User: The target is Drosophila melanogaster large ribosomal subunit protein uL10m (mRpL10): RGKINIQRPKAPHYERARVVAVTQPKYPELPKAKSCFKTRAERTQQQQENPYNEIIAREVRNWLDHSRLVAFFHLSSITADDIFRVRVQLHKQNLHLKSYGSKIIEQAVKNTRYEAIVPLFHSNHCIVFSPDPEKTAALLRIVRRVPQMVLLGGIVEETMLSRNQLVAYAQMPGLHAVQAQLVQTLSQAPGHLIQQLQAHQNSFVQVLDVHAKNQMNEETPKST

The starting antibody Fv, numbered sequentially along each chain, is: VH: QVELVQSGAEVKKPGESLKISCKGSGYSFTDYWIGWVRQAPGKGLEWMGIIYPGDSYTWYSPSFQGQVTISADKSISTAYLQWSSLKASDTAMYYCARDEGIYDSYYFDYWGQGTLVTVSS VL: DIALTQPASVSGSPGQSITISCTGTSSDVGGDNYVSWYQQHPGKAPKLMIYEVSNRPSGVSNRFSGSKSGNTASLTISGLQAEDEADYYCSSYTSSSTPYVFGGGTKLTVL

Co-folded model of the target and the binder:
């Protein structure tokens, strides 16, 4: 996997890759080019019909792998100018608003623990990616002016959160300071220690999840 | 600590213009919405509008749309409420307040001390 | 338009519990919308007492509690004290064009 910083996504490179993929000759086999496309076995396993879809799916996987915050939204009808203004403001906060086809997302998360997100993309949607989970509050303050973007849930530190859990996570600013300090420590620590600390962090997030449900009265049963 | 400091009381005549200010400190000014709330003498609270200083996106109450201008200067952490032509009915206390709400939550956690505007002949 | 209904006044004796109501409609208080409560002493700015129906900000006494049922939100003050004498306002989200609507206010008198 590349060392591309998610904070500076290569939008021109991304668009250029689309053009290159469309204009390249479609040879069934590229013996010397184990290129950015999936291997022959992966292609056959997925019954791939369009190499452009494989390139975009790999880009989605790359975003998922390098983002500590991922938020999923339903998107109703909105003007291009309005969504552009929101995208610009989100980008200033290192929050990257993207849209992908549902089939591309299915392909991207196939054989991963994130397969459960596929039903979220049966309707019109968008996704926000960020390396900074501390920016969850900023994300949710910005998008509240856009009633066309309806929060569905998200992923924080590799843990799937419901809508209410993500909102509750955003409201706990003391946790942000602890998580930032832990991330800095992990970037300097040996791999085995990093895995153990990440497991504890994920467990801690899940405990907050249970606590938030008990306080927020989840959307399933009604309570006072 | 989070603090909102408003400009001082104003006495004006009908037809005059006015711009009052609200300076925020102790937090990231551009990351929180700032609202303006009116309270006529002896009356209740009335929301006028709200601004996101990060990009100056402004949201007016229908009752005040076109009546006032809300703006911000993020370089000095200051929000403004402005009239081009005051009326006697604009006599009121005006508060700025920070909204701390997340996503679908709307509430004002810190308030300025208020600016009394008196408009009389 | 849509105004939240509060009683004009409420009174209680020191040590008692009192409840201030805030009645709206299914589109504001009665929906899945949050309600907040503000206390205002004469000549002072409002102070947030309750947010998101029932949450207290840091520094607010646990004598203050909030709840909601149907189209009515309630602020309950237990162990009433003289300094609780003030005006109290509820506020609710109504729509994307009007994210804040205030009630008319309730004057609490401590006898």
């Amino acid at each position: 996997r590349g060392k591309i910083n998610i904070q500076r996504p290569k939008a021109p490179h991304y668009e250029r890759a689309r053009v290159v993929a469309v204009t390249q000759p479609k040879y069934p086999e590229l013996p010397k080019a184990k290129s950015c496309f999936k291997t022959r076995a992966e292609r056959t396993q997925q019954q791939q019909e369009n190499p452009y879809n494989e390139i975009i799916a790999r880009e989605v996987r790359n975003w998922l792998d390098h983002s500590r915050l991922v938020a999923f939204f339903h998107l109703s009808s909105i003007t291009a100018d309005d969504i552009f203004r929101v995208r610009v403001q989100l980008h200033k906060q290192n929050l990257h608003l993207k849209s992908y086809g549902s089939k591309i997302i299915e392909q991207a998360v196939k054989n991963t623990r994130y397969e459960a997100i596929v039903p979220l993309f049966h309707s019109n949607h968008c996704i926000v990616f960020s390396p900074d989970p501390e920016k969850t509050a900023a994300l949710l303050r910005i998008v509240r002016r856009v009633p066309q973007m309806v929060l569905l849930g998200g992923i924080v530190e590799e843990t799937m959160l419901s809508r209410n859990q993500l909102v509750a996570y955003a409201q706990m600013p003391g946790l942000h300071a602890v998580q930032a300090q832990l991330v800095q420590t992990l970037s300097q620590a040996p791999g085995h220690l990093i895995q153990q600390l990440q497991a504890h962090q994920n467990s801690f997030v899940q405990v907050l999840d249970v606590h938030a449900k008990n306080q927020m009265n989840e959307e399933t049963p009604k309570s006072t | 600590q989070v603090e909102l400091v408003q400009s001082g009381a104003e006495v004006k005549k009908p037809g005059e213009s006015l711009k009052i200010s609200c300076k925020g400190s102790g937090y990231s000014f551009t990351d929180y919405w700032i609202g303006w709330v009116r309270q006529a003498p002896g009356k209740g609270l009335e929301w006028m509008g709200i601004i996101y200083p990060g990009d100056s996106y402004t949201w007016y109450s229908p009752s005040f749309q076109g009546q006032v201008t809300i703006s911000a200067d993020k370089s000095i952490s200051t929000a403004y409420l402005q009239w081009s032509s005051l009326k006697a009915s604009d006599t009121a206390m005006y508060y700025c307040a920070r909204d701390e709400g997340i996503y679908d939550s709307y509430y004002f956690d810190y308030w300025g001390q208020g600016t009394l505007v008196t408009v009389s002949s | 338009d849509i105004a939240l209904t509060q009683p004009a006044s409420v009174s209680g004796s020191p040590g008692q519990s009192i409840t201030i109501s805030c009645t709206g409609t299914s589109s504001d208080v009665g929906g899945d919308n949050y309600v907040s409560w503000y206390q205002q002493h004469p000549g002072k700015a409002p102070k947030l007492m309750i947010y998101e129906v029932s949450n207290r900000p840091s520094g607010v006494s646990n004598r203050f509690s909030g709840s909601k049922s149907g189209n009515t939100a309630s602020l309950t003050i237990s162990g009433l004290q003289a300094e609780d004498e003030a005006d109290y306002y509820c506020s609710s989200y109504t729509s994307s064009s009007t994210p804040y609507v205030f009630g008319g206010g309730t004057k609490l008198t401590v006898l």

Reply: Every structure here, and every gain, loss or tie in binding, is computed rather than measured.

User: True or false: heavy G54A with heavy W59R would boost affinity for the target.

Reply: False; predicted affinity stays about level, and the starting design remains the current lead. Heavy A54, like the glycine, only grazes target Q89 and K92. Heavy W59 rests against target R145, whereas the arginine finds no lasting partner, which suggests that this ring is dispensable.

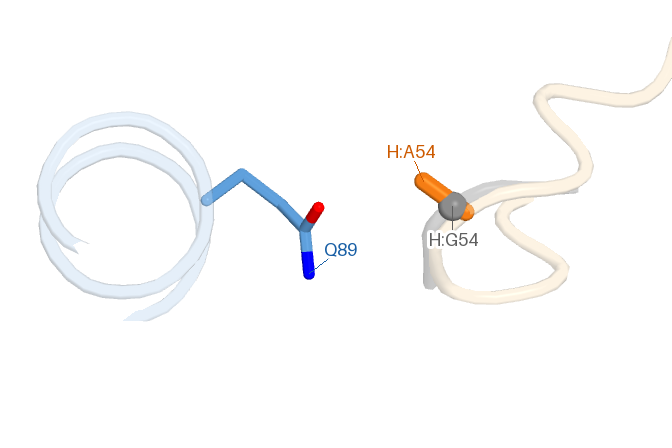
Heavy G54A beside target Q89, with the old side chain gray, the new one orange and the target's residues blue. Dashes in these pictures mark polar contacts in a single prediction; the discussion ignores those that don't recur across predictions.

User: Would the variant with heavy W59R, D99E and E100P bind less well than the current lead?

Reply: Yes, far less well by prediction, so it is dropped. In the current lead, heavy D99 forms a salt bridge with target R144, and heavy E100 brushes target R141. The variant cannot be placed reliably on the target. A longer acid might misalign the bridge, or proline might distort the CDR-H3 loop.

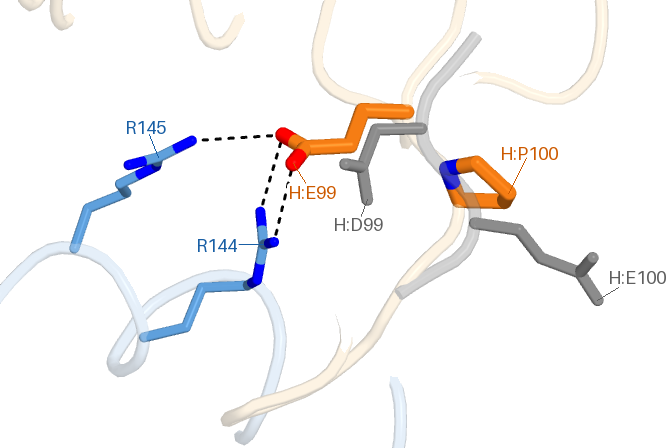
Heavy D99E and E100P with target R144 and R145.

User: What is your best estimate: do heavy Y52H and Y103I together strengthen, weaken or preserve binding?

Reply: They weaken it greatly, by this estimate, and neither is kept. Heavy Y52 lies against target Q89 and I142. Heavy Y103 nestles among target L140, V143, L151 and R163, hydrogen bonding to the backbones of L140 and L151. The variant has no trustworthy bound structure, but smaller side chains plausibly fill these sites poorly.

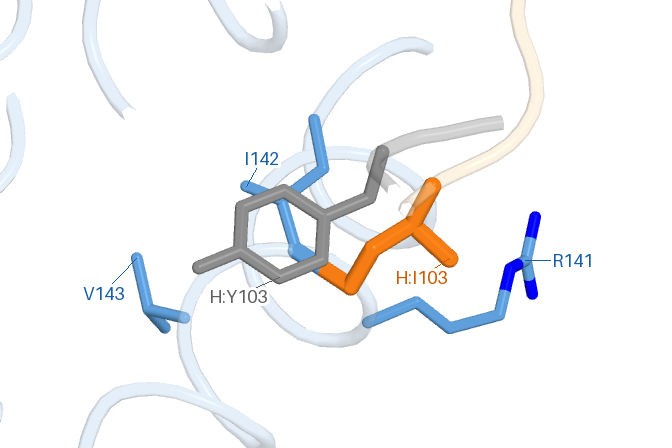
Heavy Y103I with target R141, I142 and V143, the old binder overlaid on the new pose.

User: True or false: heavy T30D with heavy W59R would raise affinity.

Reply: True, predicted affinity goes up, and this variant becomes the current lead. Neither residue at heavy position 30 holds onto the target, and heavy R59 only skims target R145, where tryptophan packed. The backbone of heavy D31 takes over from heavy Y32 in hydrogen bonding to target R141. That also happens in the neutral variant containing heavy W59R, so the contacts leave the gain unexplained.

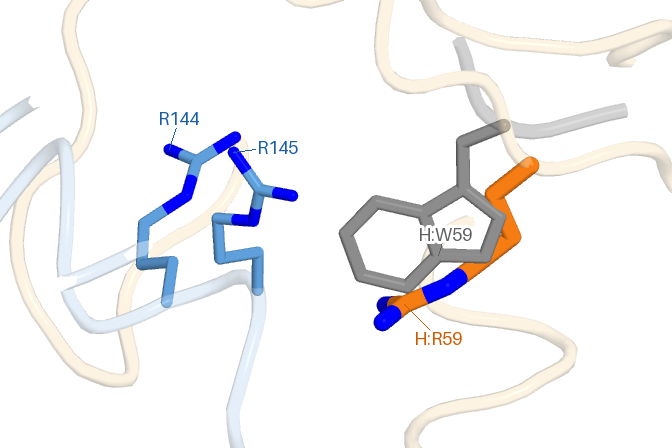
Heavy W59R with target R144 and R145.

User: Would a variant with heavy D30T and light N55E bind less well than the current lead?

Reply: Yes, it is predicted to bind less well, so the current lead stands. Neither position has a persistent target contact before or after. The contacts offer no explanation, and the two replacements cannot be judged separately.

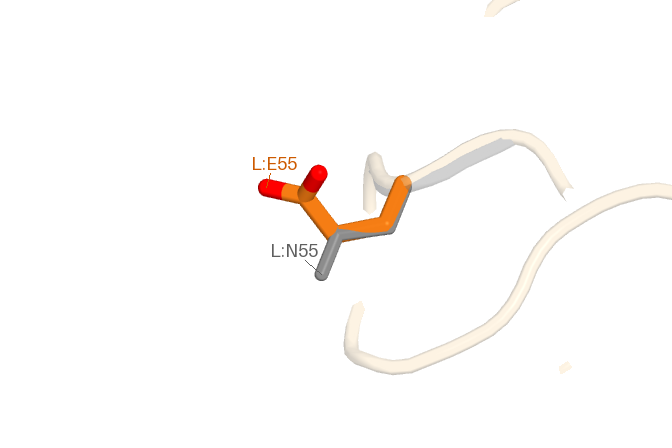
Light N55E, the old binder overlaid on the new pose, with no target residue near enough to draw.

User: Could you estimate whether heavy Y52W strengthens, weakens or preserves binding?

Reply: It preserves it, by this estimate, and is not adopted here. The larger CDR-H2 ring still covers target Q89 and I142, reaches target R141 and adds a hydrogen bond to Q89. Elsewhere, heavy D30 gains a salt bridge with target K92 while heavy D104 loses its bridge to target R163, so gains and losses may cancel.

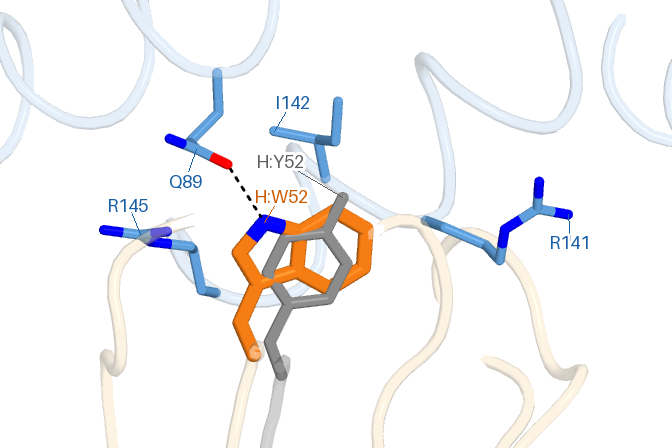
Heavy Y52W with target Q89, R141, I142 and R145.

User: True or false: light D32Y with light E52N would boost affinity.

Reply: False; computed affinity is about level, leaving the current lead in place. Light position 32 makes no stable contact either way. Light E52 hydrogen bonds to target Q171, which the shorter asparagine scarcely reaches. The binder shifts and heavy W33 gains packing against target R141, perhaps offsetting that loss and the lost contacts with target R163.

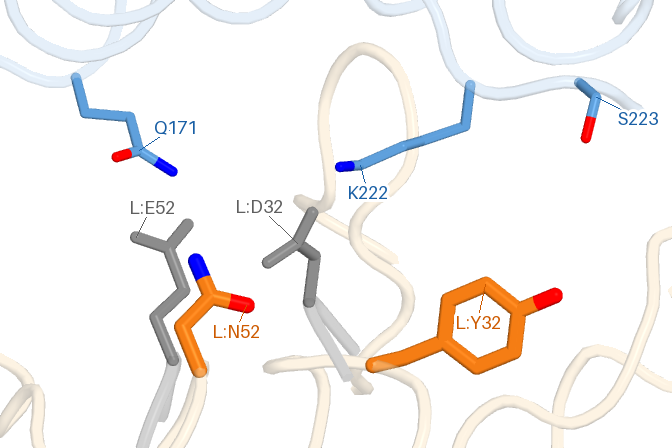
Light E52N and D32Y with target Q171, K222 and S223.

User: Would the variant with heavy Y52W, heavy G54E and light T98Y bind less well than the current lead?

Reply: No, it is expected to bind slightly better, and it becomes the current lead. Where glycine hardly met the target, heavy E54 lies along target Q89 and K92, hydrogen bonding to the glutamine and forming a salt bridge with the lysine. Heavy W52 also hydrogen bonds to target Q89, while light position 98 stays unengaged. Since heavy Y52W alone is neutral, the new charge pair is a plausible contributor, though it is not isolated and the pose moves.

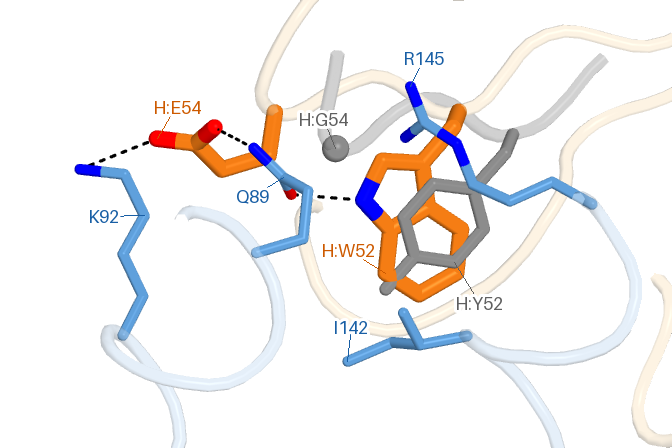
Heavy Y52W and G54E with target Q89, K92, I142 and R145.

User: By your best estimate, do heavy D30T, Y57F, E100Y and D104E strengthen, weaken or preserve binding?

Reply: They strengthen it, by this estimate, and all four pass into the current lead. Heavy E100 only brushed target R141, but heavy Y100 hydrogen bonds to it through its own backbone. In the shifted pose, heavy W33 and I102 also press against that arginine, while heavy D31 loses its bond to it.

Heavy F57 keeps the packing against target R145 without a hydroxyl, and heavy positions 30 and 104 have no steady partner on either side of this change. A better fit around target R141 may explain the gain, but no single replacement can be credited.

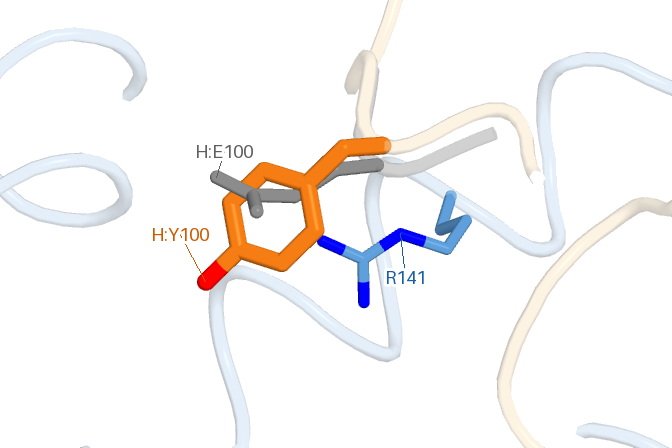
Heavy E100Y with target R141.

User: True or false: light Y98N would increase affinity.

Reply: False; modelled affinity hardly changes, so light Y98 stays. Neither side chain at this CDR-L3 position settles against the target, which probably explains the tolerance. The pose adjusts and heavy I102 meets target V167, without evident benefit.

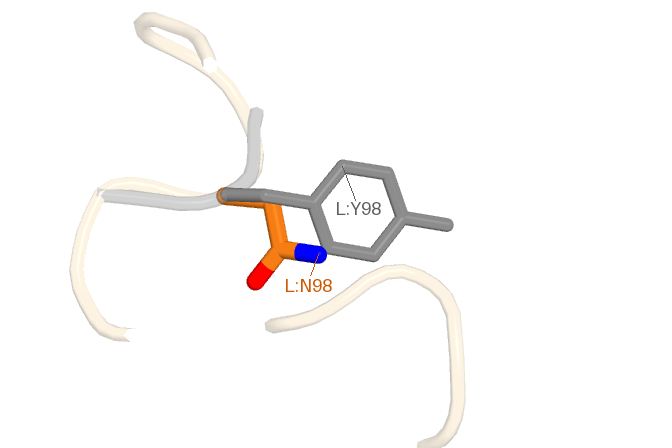
Light Y98N, the old binder overlaid on the new pose, with no target residue near enough to draw.

User: Would the variant with heavy Y32D and Y103D bind less well than the current lead?

Reply: Yes, far less well by prediction, and it is discarded. Heavy Y32 leans on target R141, and heavy Y103 on target L140 and L151. No dependable pose emerges for the variant. Both rings are lost, and placing a charge against leucines is likely costly, although either replacement could be responsible.

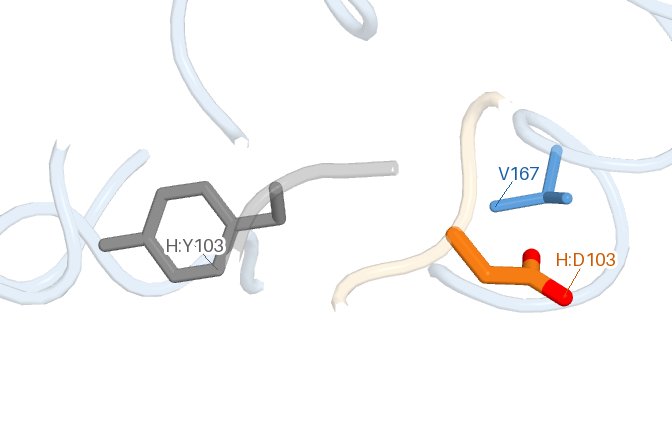
Heavy Y103D with target V167, the old binder overlaid on the new pose.

User: Could you estimate whether heavy F57H, heavy Y100E and light Y98T strengthen, weaken or preserve binding?

Reply: They probably weaken it, by this estimate, so the current lead holds. Heavy H57 still rests on target R145, and light position 98 remains without a partner. Heavy E100 loses the backbone hydrogen bond to target R141, and heavy W33 loses its packing there, although heavy D31 regains its bond. This again hints that the fit around that arginine matters more than an opposite charge nearby.

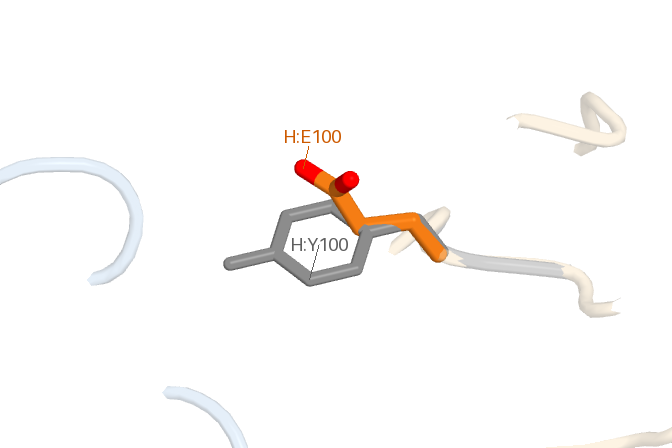
Heavy Y100E, the old binder overlaid on the new pose, with no target residue near enough to draw.

User: True or false: heavy F57W with heavy R59L would boost affinity.

Reply: False; predicted affinity stays about level, and neither is kept. Heavy W57 retains target R145 and reaches target G2. Heavy L59 trades the arginine's hydrogen bond with the target R145 backbone for packing against target I4. Heavy T58 and Y60 also pick up target R1, but these contacts at the chain's end may merely replace what is lost.

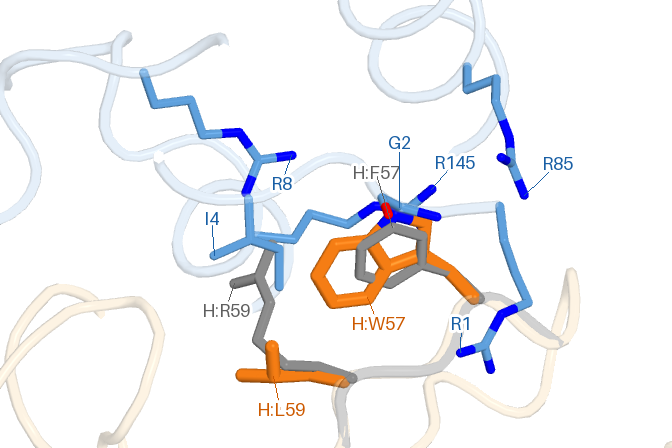
Heavy F57W and R59L with target R1, G2, I4, R8, R85 and R145, the old binder overlaid on the new pose.

User: Would the variant with light S95D, Y98T and P99W bind less well than the current lead?

Reply: No, about as well by prediction, so the current lead is unchanged. Light positions 95 and 98 form no lasting contacts. Unlike the proline, light W99 packs against target R144, but heavy W33 loses its packing there, so one ring seems to substitute for another.

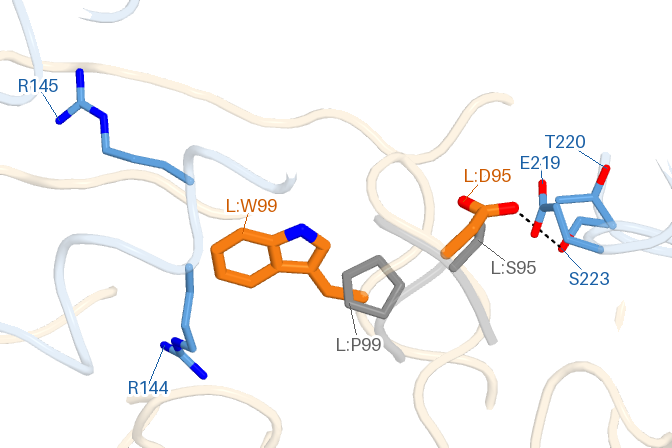
Light P99W and S95D with target R144, R145, E219, T220 and S223, the old binder overlaid on the new pose.

User: Which design is best overall?

Reply: The one carrying heavy Y52W, G54E, Y57F, W59R, E100Y and D104E plus light T98Y, with heavy position 30 back to threonine. It is predicted to bind far better than the start, with a confidently modelled interface: VH: QVELVQSGAEVKKPGESLKISCKGSGYSFTDYWIGWVRQAPGKGLEWMGIIWPEDSFTRYSPSFQGQVTISADKSISTAYLQWSSLKASDTAMYYCARDYGIYESYYFDYWGQGTLVTVSS VL: DIALTQPASVSGSPGQSITISCTGTSSDVGGDNYVSWYQQHPGKAPKLMIYEVSNRPSGVSNRFSGSKSGNTASLTISGLQAEDEADYYCSSYTSSSYPYVFGGGTKLTVL

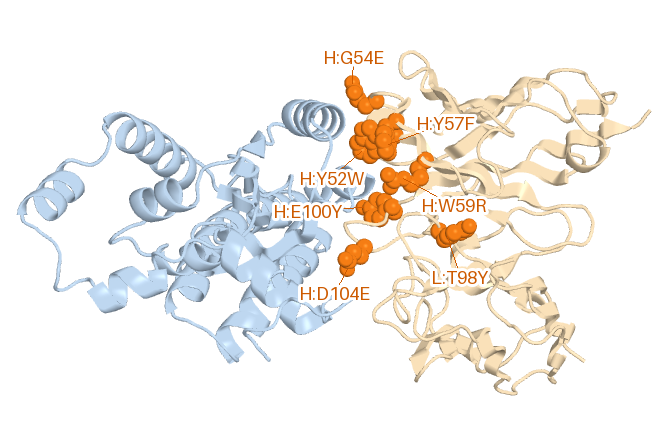
The whole final complex, with the target pale blue, the binder pale orange and side chains that differ from the start as orange spheres.

User: What does this target want from a binder?

Reply: The predictions favor acids and aromatic rings, mostly from the heavy chain, against a basic, largely helical surface. Heavy E54 pairs with target K92, heavy D55 with target R85 and R145, and heavy D99 with target R144. Rings at heavy positions 32, 33, 52, 57 and 106 lie against the patch formed by target R141, R144 and R145. Heavy I102 and Y103 supply hydrophobic bulk around target L140, while the CDR-H3 backbone hydrogen bonds to target L140, R141 and R144. The light chain appears more tolerant.

The predictions argue against replacing heavy Y103 with a smaller or charged residue, or combining heavy D99E with E100P, though each large loss involves other replacements too. They also give little reason to add bulk just to gain a contact when another is lost in exchange.